# Design review of a minibinder for N-acetyltransferase GCN5

Target, N-acetyltransferase GCN5: MKNLNLLINKLYSKNHNEAYKTFLFLENESLKSNITYCFFDSFLEMIDNENSYIRTRGLLLISANAQWDIDNKIEINIDSILSHIVDKKPSVSRMFIKSIPNITKYKENLINRIKMELSNADISIYNNNMKPLVEKDINDTLSNIS

Starting binder: QKENKEEAKKFKKFIKEFVKKKGNIELPDFVFEVLDEYIKNGLTKEVVKALEAVYEDQFDDDAPSSDNKALKELKKEIKKFIEEQKAKYKKQNQ

Predicted starting complex, target first:
Amino acid sequence: MKNLNLLINKLYSKNHNEAYKTFLFLENESLKSNITYCFFDSFLEMIDNENSYIRTRGLLLISANAQWDIDNKIEINIDSILSHIVDKKPSVSRMFIKSIPNITKYKENLINRIKMELSNADISIYNNNMKPLVEKDINDTLSNIS
Amino acid sequence: QKENKEEAKKFKKFIKEFVKKKGNIELPDFVFEVLDEYIKNGLTKEVVKALEAVYEDQFDDDAPSSDNKALKELKKEIKKFIEEQKAKYKKQNQ
Repeated sequence: MKNLNLLINKLYSKNHNEAYKTFLFLENESLKSNITYCFFDSFLEMIDNENSYIRTRGLLLISANAQWDIDNKIEINIDSILSHIVDKKPSVSRMFIKSIPNITKYKENLINRIKMELSNADISIYNNNMKPLVEKDINDTLSNIS
Repeated sequence: QKENKEEAKKFKKFIKEFVKKKGNIELPDFVFEVLDEYIKNGLTKEVVKALEAVYEDQFDDDAPSSDNKALKELKKEIKKFIEEQKAKYKKQNQ
């Protein structure tokens, strides 16, 4: 627990190698156990960050903790979380969309809402070269959650 | 297109080895996805557009700071590759 607090702080490190190594470790541990779930609110705070790399880390850690979310925090915060399907930064959108099966696998009551947000995503905000890439990610993810 | 596909395979291998040797480089798999499409379908307009889109998105102002020398070097190599493929595509379709 105390060691995890230090690791959570490292997700914001100005040293990108440290922050990324910490993220990879925490994501892997989250997929295996509930050990990071007590920091869910910290991950939520990350998704509002001005830096796109920090937003992505928060979204992926939320997705990785979906099976442990016994407090239904994903559902409570669903509007904020799903707004990142069309994040202002395409790379955040694409990484989050690809992680969505981690959520729908364990949150059956959210599947219809998530499918609707994916299907209705307004990708016209992205440039013409990026739109096809995001559209493909959406369609691939819709196939994976059906 | 055989020679073009082989060039893409070599560049994908170069990136993998570069990342492995330099350690924890924060590089999402989007470049590899486009290179896999290049290897499968050859040098097409769609591949060129996808390479440019992924490069511009991935290496914008939010990208890791100047203190990541390895990432800067990789950025230069990817940009160089993209410009070479753009030029090759234009020449082949004149």

None of these binders was made or assayed; all structures and binding effects are predictions.

## The loop around binder residue 26 and its neighbours

The first mutant, E26M with E33R, scored far below the starting template. The binder's loop residue Glu26 had paired with target Arg57, and Glu33 in helix 2 with target Arg94 and Lys98. The mutant could not be placed reliably, plausibly because both acids were gone and an arginine now faced positive charges.

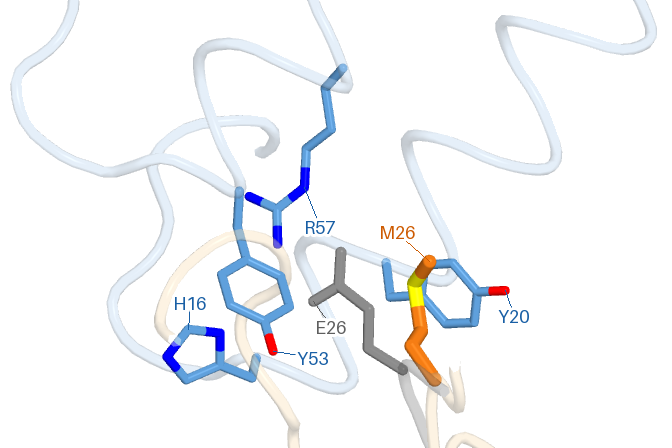
E26M overlaid on the template's pose near target His16, Tyr20, Tyr53 and Arg57, with the old side chain gray, the new one orange and target residues blue. Dashes in these pictures mark polar contacts in a single prediction; the description keeps to bonds found in a majority of the models.

E26I with A53L was predicted to bind much more weakly, and its position was uncertain. Isoleucine could not pair with target Arg57, and leucine may have crowded the spot where Ala53, in binder helix 3, had met target Asn129 and Met130.

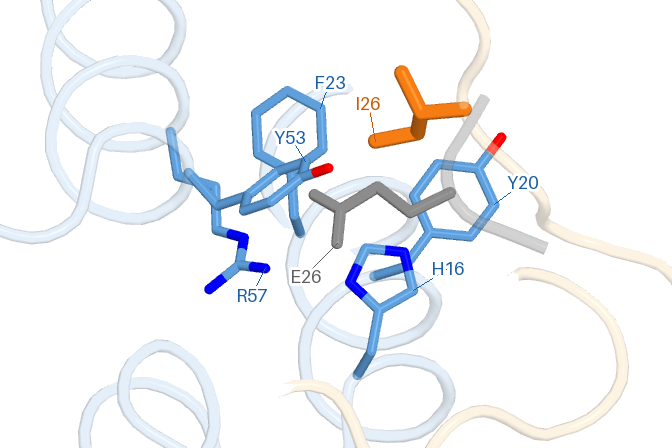
E26I beside target His16, Tyr20, Phe23, Tyr53 and Arg57.

Swapping in D62W and P64Y, in the loop after helix 3, gave a poorer predicted binder. Asp62 had hydrogen-bonded to the side chain and backbone of target Ser52, while Pro64 lay against target His16 and Tyr53. No dependable complex emerged; large aromatic rings may not fit this close approach.

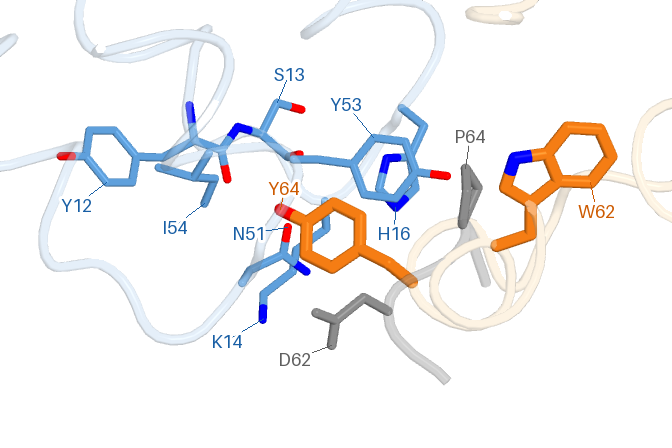
D62W and P64Y overlaid on the template's pose near target His16, Asn51 and Tyr53.

L27A with D67E was predicted to be beneficial and became the template. Both loop positions were peripheral: Ala27 grazed target Tyr20 where leucine had made no lasting contact, and residue 67 still just reached target Lys14. Binder Glu26 left target Tyr53 and Arg57 and hydrogen-bonded to His16. The loop may have settled differently, but the contacts did not clearly explain the gain.

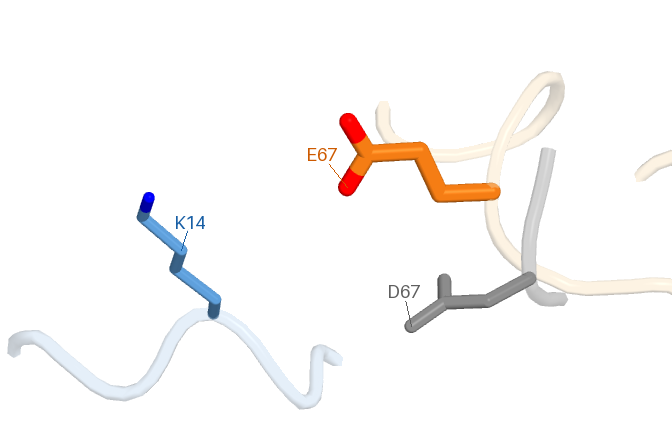
D67E beside target Lys14.

E26L with D62N scored far below this template. Leucine could not keep Glu26's hydrogen bond to target His16, and neutral asparagine may have been a poorer partner than aspartate for target Ser52. The binding mode was unresolved, leaving both explanations tentative.

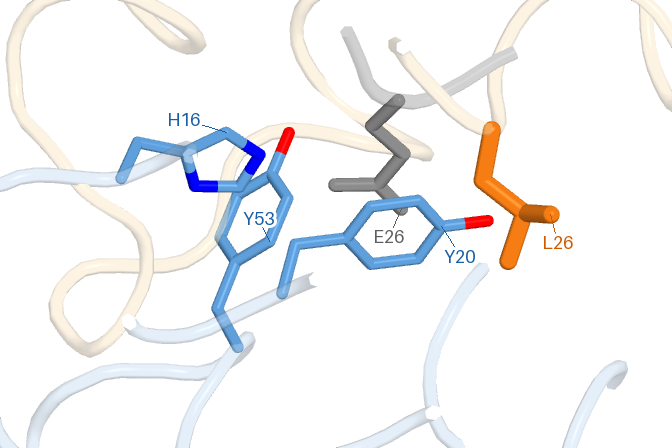
E26L overlaid on the template's pose near target His16, Tyr20 and Tyr53.

The loop swaps I25F and A63P were expected to hurt badly. Ile25 had skimmed target Asn17 and Tyr20, whereas phenylalanine leaned on His16. Binder residues 63 and 64 both lost their hold on target Tyr53, suggesting that proline distorted that loop. Binder Glu26 regained its salt bridge to target Arg57 without rescuing the mutant.

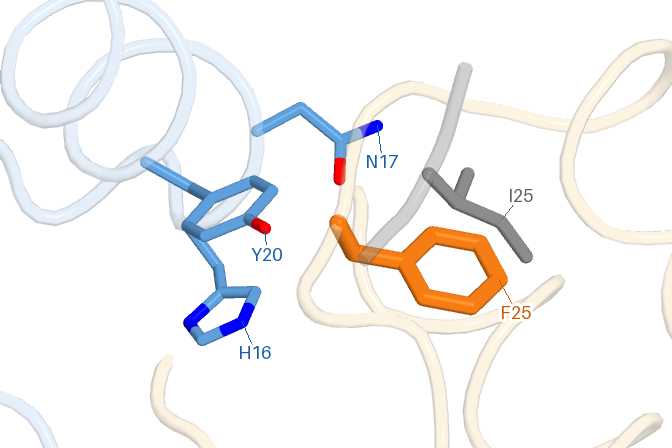
I25F beside target His16, Asn17 and Tyr20.

## Helix 2 and the surrounding positions

F30L with V34A, both in helix 2, was predicted to bind more tightly and was carried forward. Leucine kept phenylalanine's contacts with target Ser91, Arg94 and Met95 but gave up Lys98; residue 34 had no stable target contact in either form. Elsewhere, binder Glu26 recovered target Tyr53 and Arg57, and binder Asp62 reached target Asn51, although helix 3 lost some contact. The smaller side chains may have let the binder seat more comfortably.

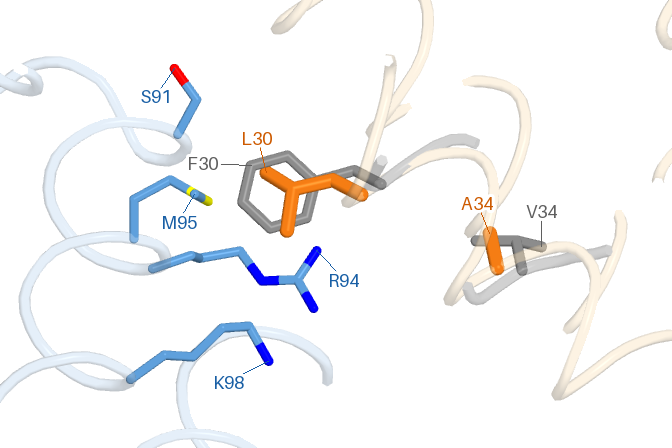
F30L and V34A with target Ser91, Arg94, Met95 and Lys98.

F11Q with S65V was predicted to be strongly deleterious. Neither Phe11 in binder helix 1 nor the loop's Ser65 had consistently touched the target, yet the mutant had no trustworthy placement. An effect on the binder's own fold is possible.

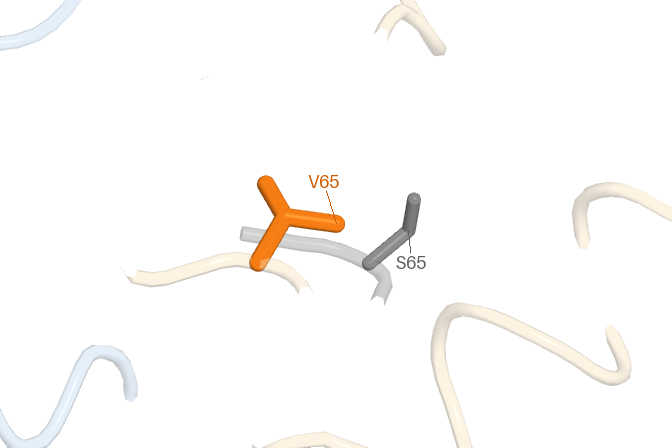
S65V overlaid on the template's pose, with no target residue near enough to draw.

A27G with L30I made a much poorer predicted binder, with no well-defined complex. Glycine may have loosened the loop beside target Tyr20, and isoleucine, which branches nearer the backbone, may have fitted less well against target Ser91, Arg94 and Met95.

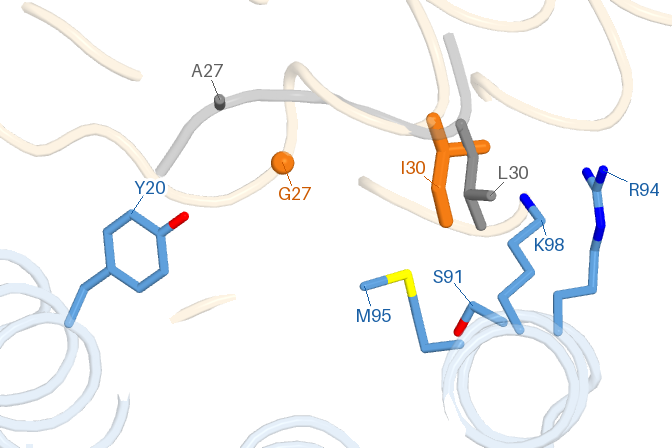
L30I and A27G with target Tyr20, Ser91, Arg94, Met95 and Lys98.

With I25K and E37K, the mutant scored far below the template. Lys25 lay more fully against target Tyr20 than isoleucine had, while residue 37 in helix 2 shifted its glancing contact from target Lys136 to Leu133. These small changes explained little, though added positive charge may be unwelcome near the target's many basic residues.

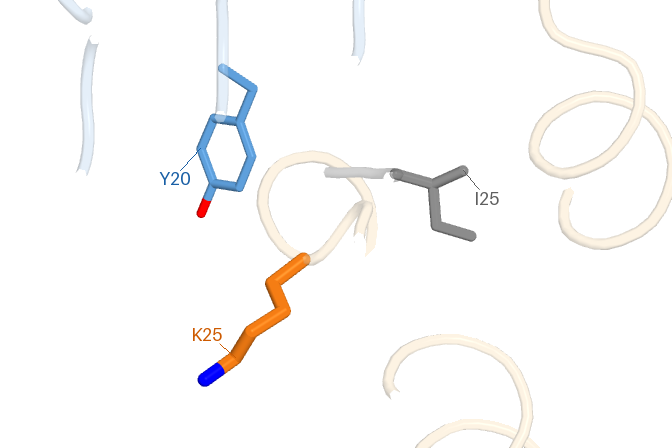
I25K beside target Tyr20, with the old binder overlaid on the new pose.

Much weaker binding was predicted for E33W with D62M. Tryptophan could not form salt bridges with target Arg94 and Lys98, nor could methionine reproduce aspartate's hydrogen bonds to target Ser52. Removing both polar anchors probably explains why no reliable placement was found.

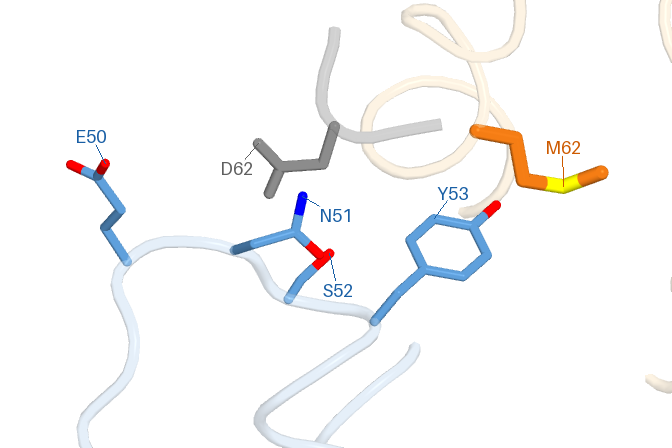
D62M overlaid on the template's pose near target Glu50, Asn51, Ser52 and Tyr53.

## Helices 2 and 3 and their flanking loops

V31I with K49N scored above the template and replaced it. Residue 31 in helix 2 still had no regular target partner, and Asn49 in helix 3 met target Asn129 as lysine had. Binder Glu26 gained a backbone hydrogen bond to target His16. Better internal packing or reduced positive charge could have contributed, but the swaps were not tried separately.

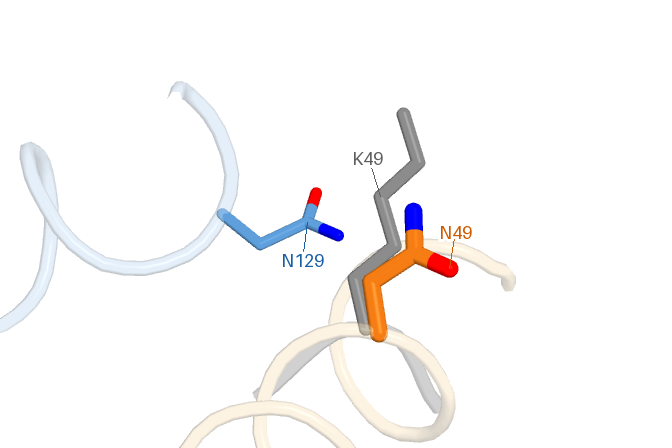
K49N beside target Asn129.

E37K with A63S was expected to hurt. Lys37 again brushed target Leu133 instead of Lys136, while Ser63 kept alanine's contact with target Tyr53. Farther away, binder Asn24 left target Asn17 and binder Glu26 lost its new backbone hydrogen bond, so the cost may have been indirect.

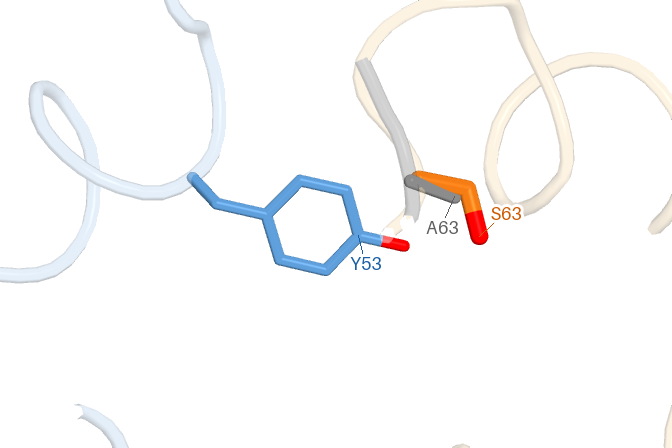
A63S beside target Tyr53.

Combining N24T with the reversion L30F was predicted to be highly deleterious. Threonine kept the loop's contact with target Lys21 but not Asn17. Phenylalanine reached target Lys98 again, while binder Glu26 lost its salt bridge to target Arg57. This mirrored the earlier F30L mutant, suggesting that bulk at position 30 influences the preceding loop.

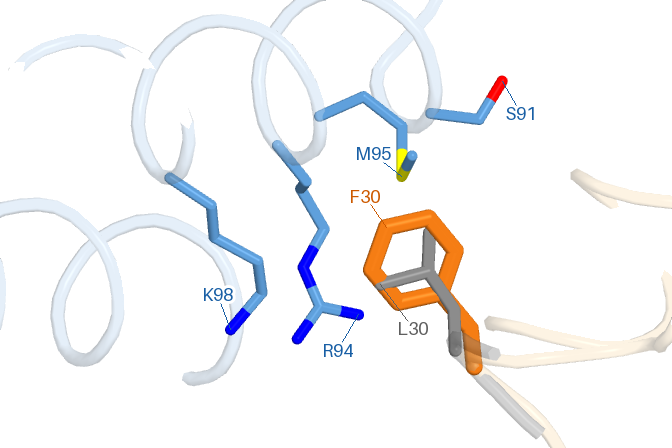
L30F with target Ser91, Arg94, Met95 and Lys98.

E37I with D60R scored far below the template. Ile37 lost the faint contact with target Lys136. In the loop, Arg60 hydrogen-bonded to target Ser52 and Ser91 and rested on Tyr53, but Asp60's salt bridge to target Lys89 was gone, as were binder Asn24's contacts. The new bonds apparently did not make up for these losses.

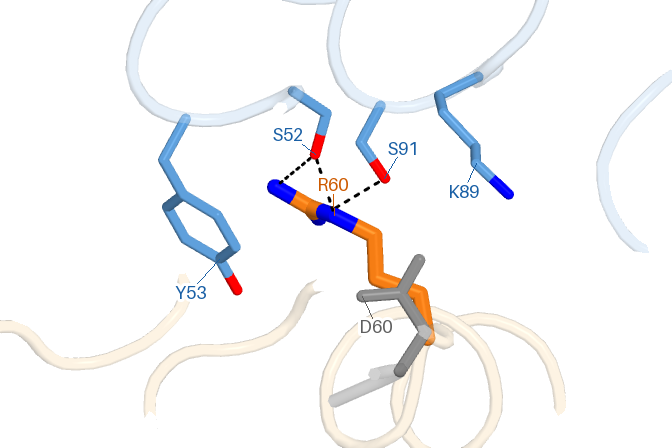
D60R with target Ser52, Tyr53, Lys89 and Ser91.

V54M with P64S was a much poorer predicted binder. Met54 in helix 3 pressed against target Arg94, Met130 and Leu133, which valine had only grazed. Ser64 retained just a trace of proline's contact with target His16 and none with Tyr53. A looser loop, crowding by methionine, or both could be responsible.

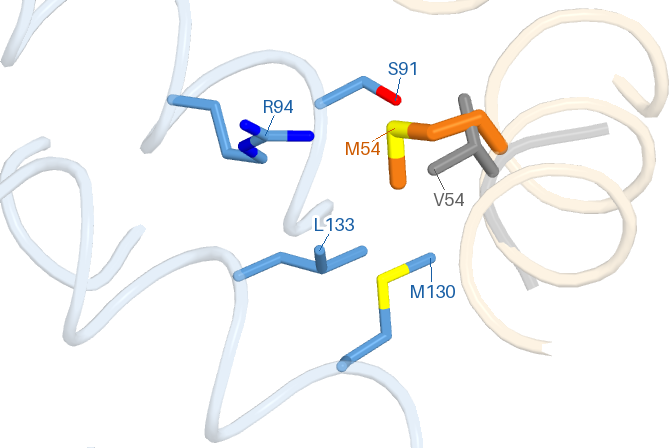
V54M with target Ser91, Arg94, Met130 and Leu133.

The helix 2 swaps L30I and E33D were predicted to weaken binding greatly. Ile30 kept target Arg94 and Met95 but lost Ser91, and Asp33 paired with target Lys98 but no longer Arg94. Shape and reach therefore seemed to matter even when hydrophobicity and charge were preserved.

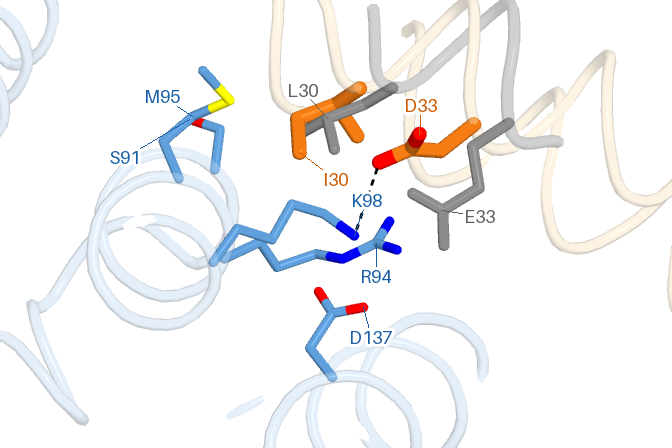
L30I and E33D with target Ser91, Arg94, Met95, Lys98 and Asp137.

D57N with N68P was expected to hurt severely, and the complex was poorly defined. Asp57 in helix 3 had paired with target Lys89 and hydrogen-bonded to the backbone and side chain of target Ser91; the loop's Asn68 had hydrogen-bonded to target Asn17. Losing the charge at 57 and the amide at 68 probably undermined these attachments.

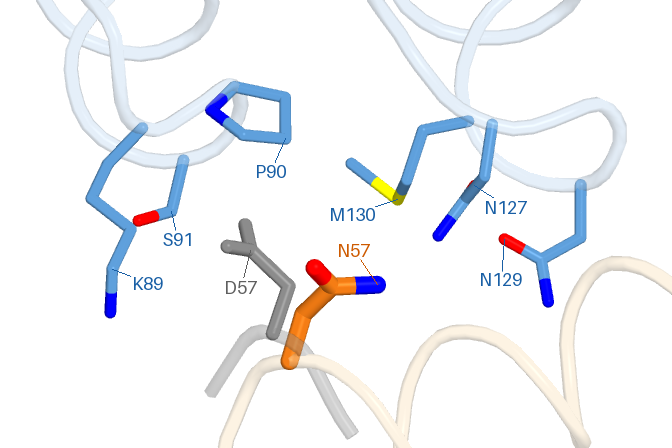
D57N with target Lys89, Pro90, Ser91 and Met130.

## The whole interface

The best design was the template carrying L27A, F30L, V31I, V34A, K49N and D67E. It scored far above the starting binder, and its interface was predicted with confidence.

Final binder: QKENKEEAKKFKKFIKEFVKKKGNIEAPDLIFEALDEYIKNGLTKEVVNALEAVYEDQFDDDAPSSENKALKELKKEIKKFIEEQKAKYKKQNQ

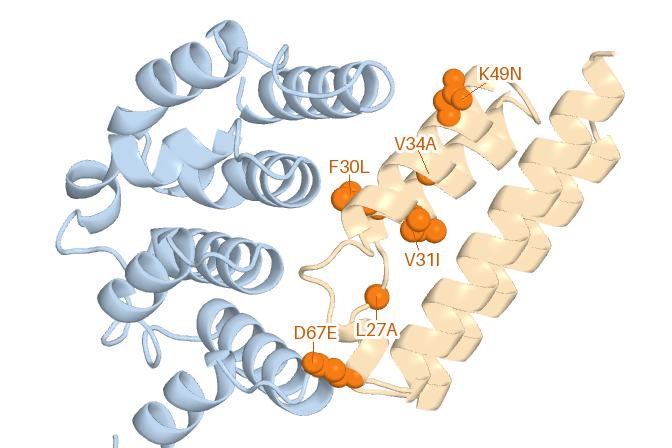
The final complex, with the target pale blue, the binder pale orange and side chains that differ from the start as orange spheres.

The predictions favored acidic binder residues facing the target's basic and polar groups: Glu26 near Arg57 and His16, Glu33 reaching both Arg94 and Lys98, Asp57 at Lys89 and Ser91, Asp60 at Lys89, and Asp62 at Ser52. They also favored modest nonpolar side chains, with binder Leu30 against target Ser91, Arg94 and Met95, and binder Ala63 and Pro64 against target Tyr53. Binder asparagines 24 and 68 met target Asn17, and binder Asn49 met target Asn129.

Swaps always came in pairs, so each single-position preference remains an inference. With that limit, the predictions argued against replacing those acids, adding positive charge, putting isoleucine at 30, enlarging 53 or 54, or introducing aromatic rings or new prolines into the contacting loops. The predicted gains came from modest changes around the acidic anchors, with the anchors themselves retained.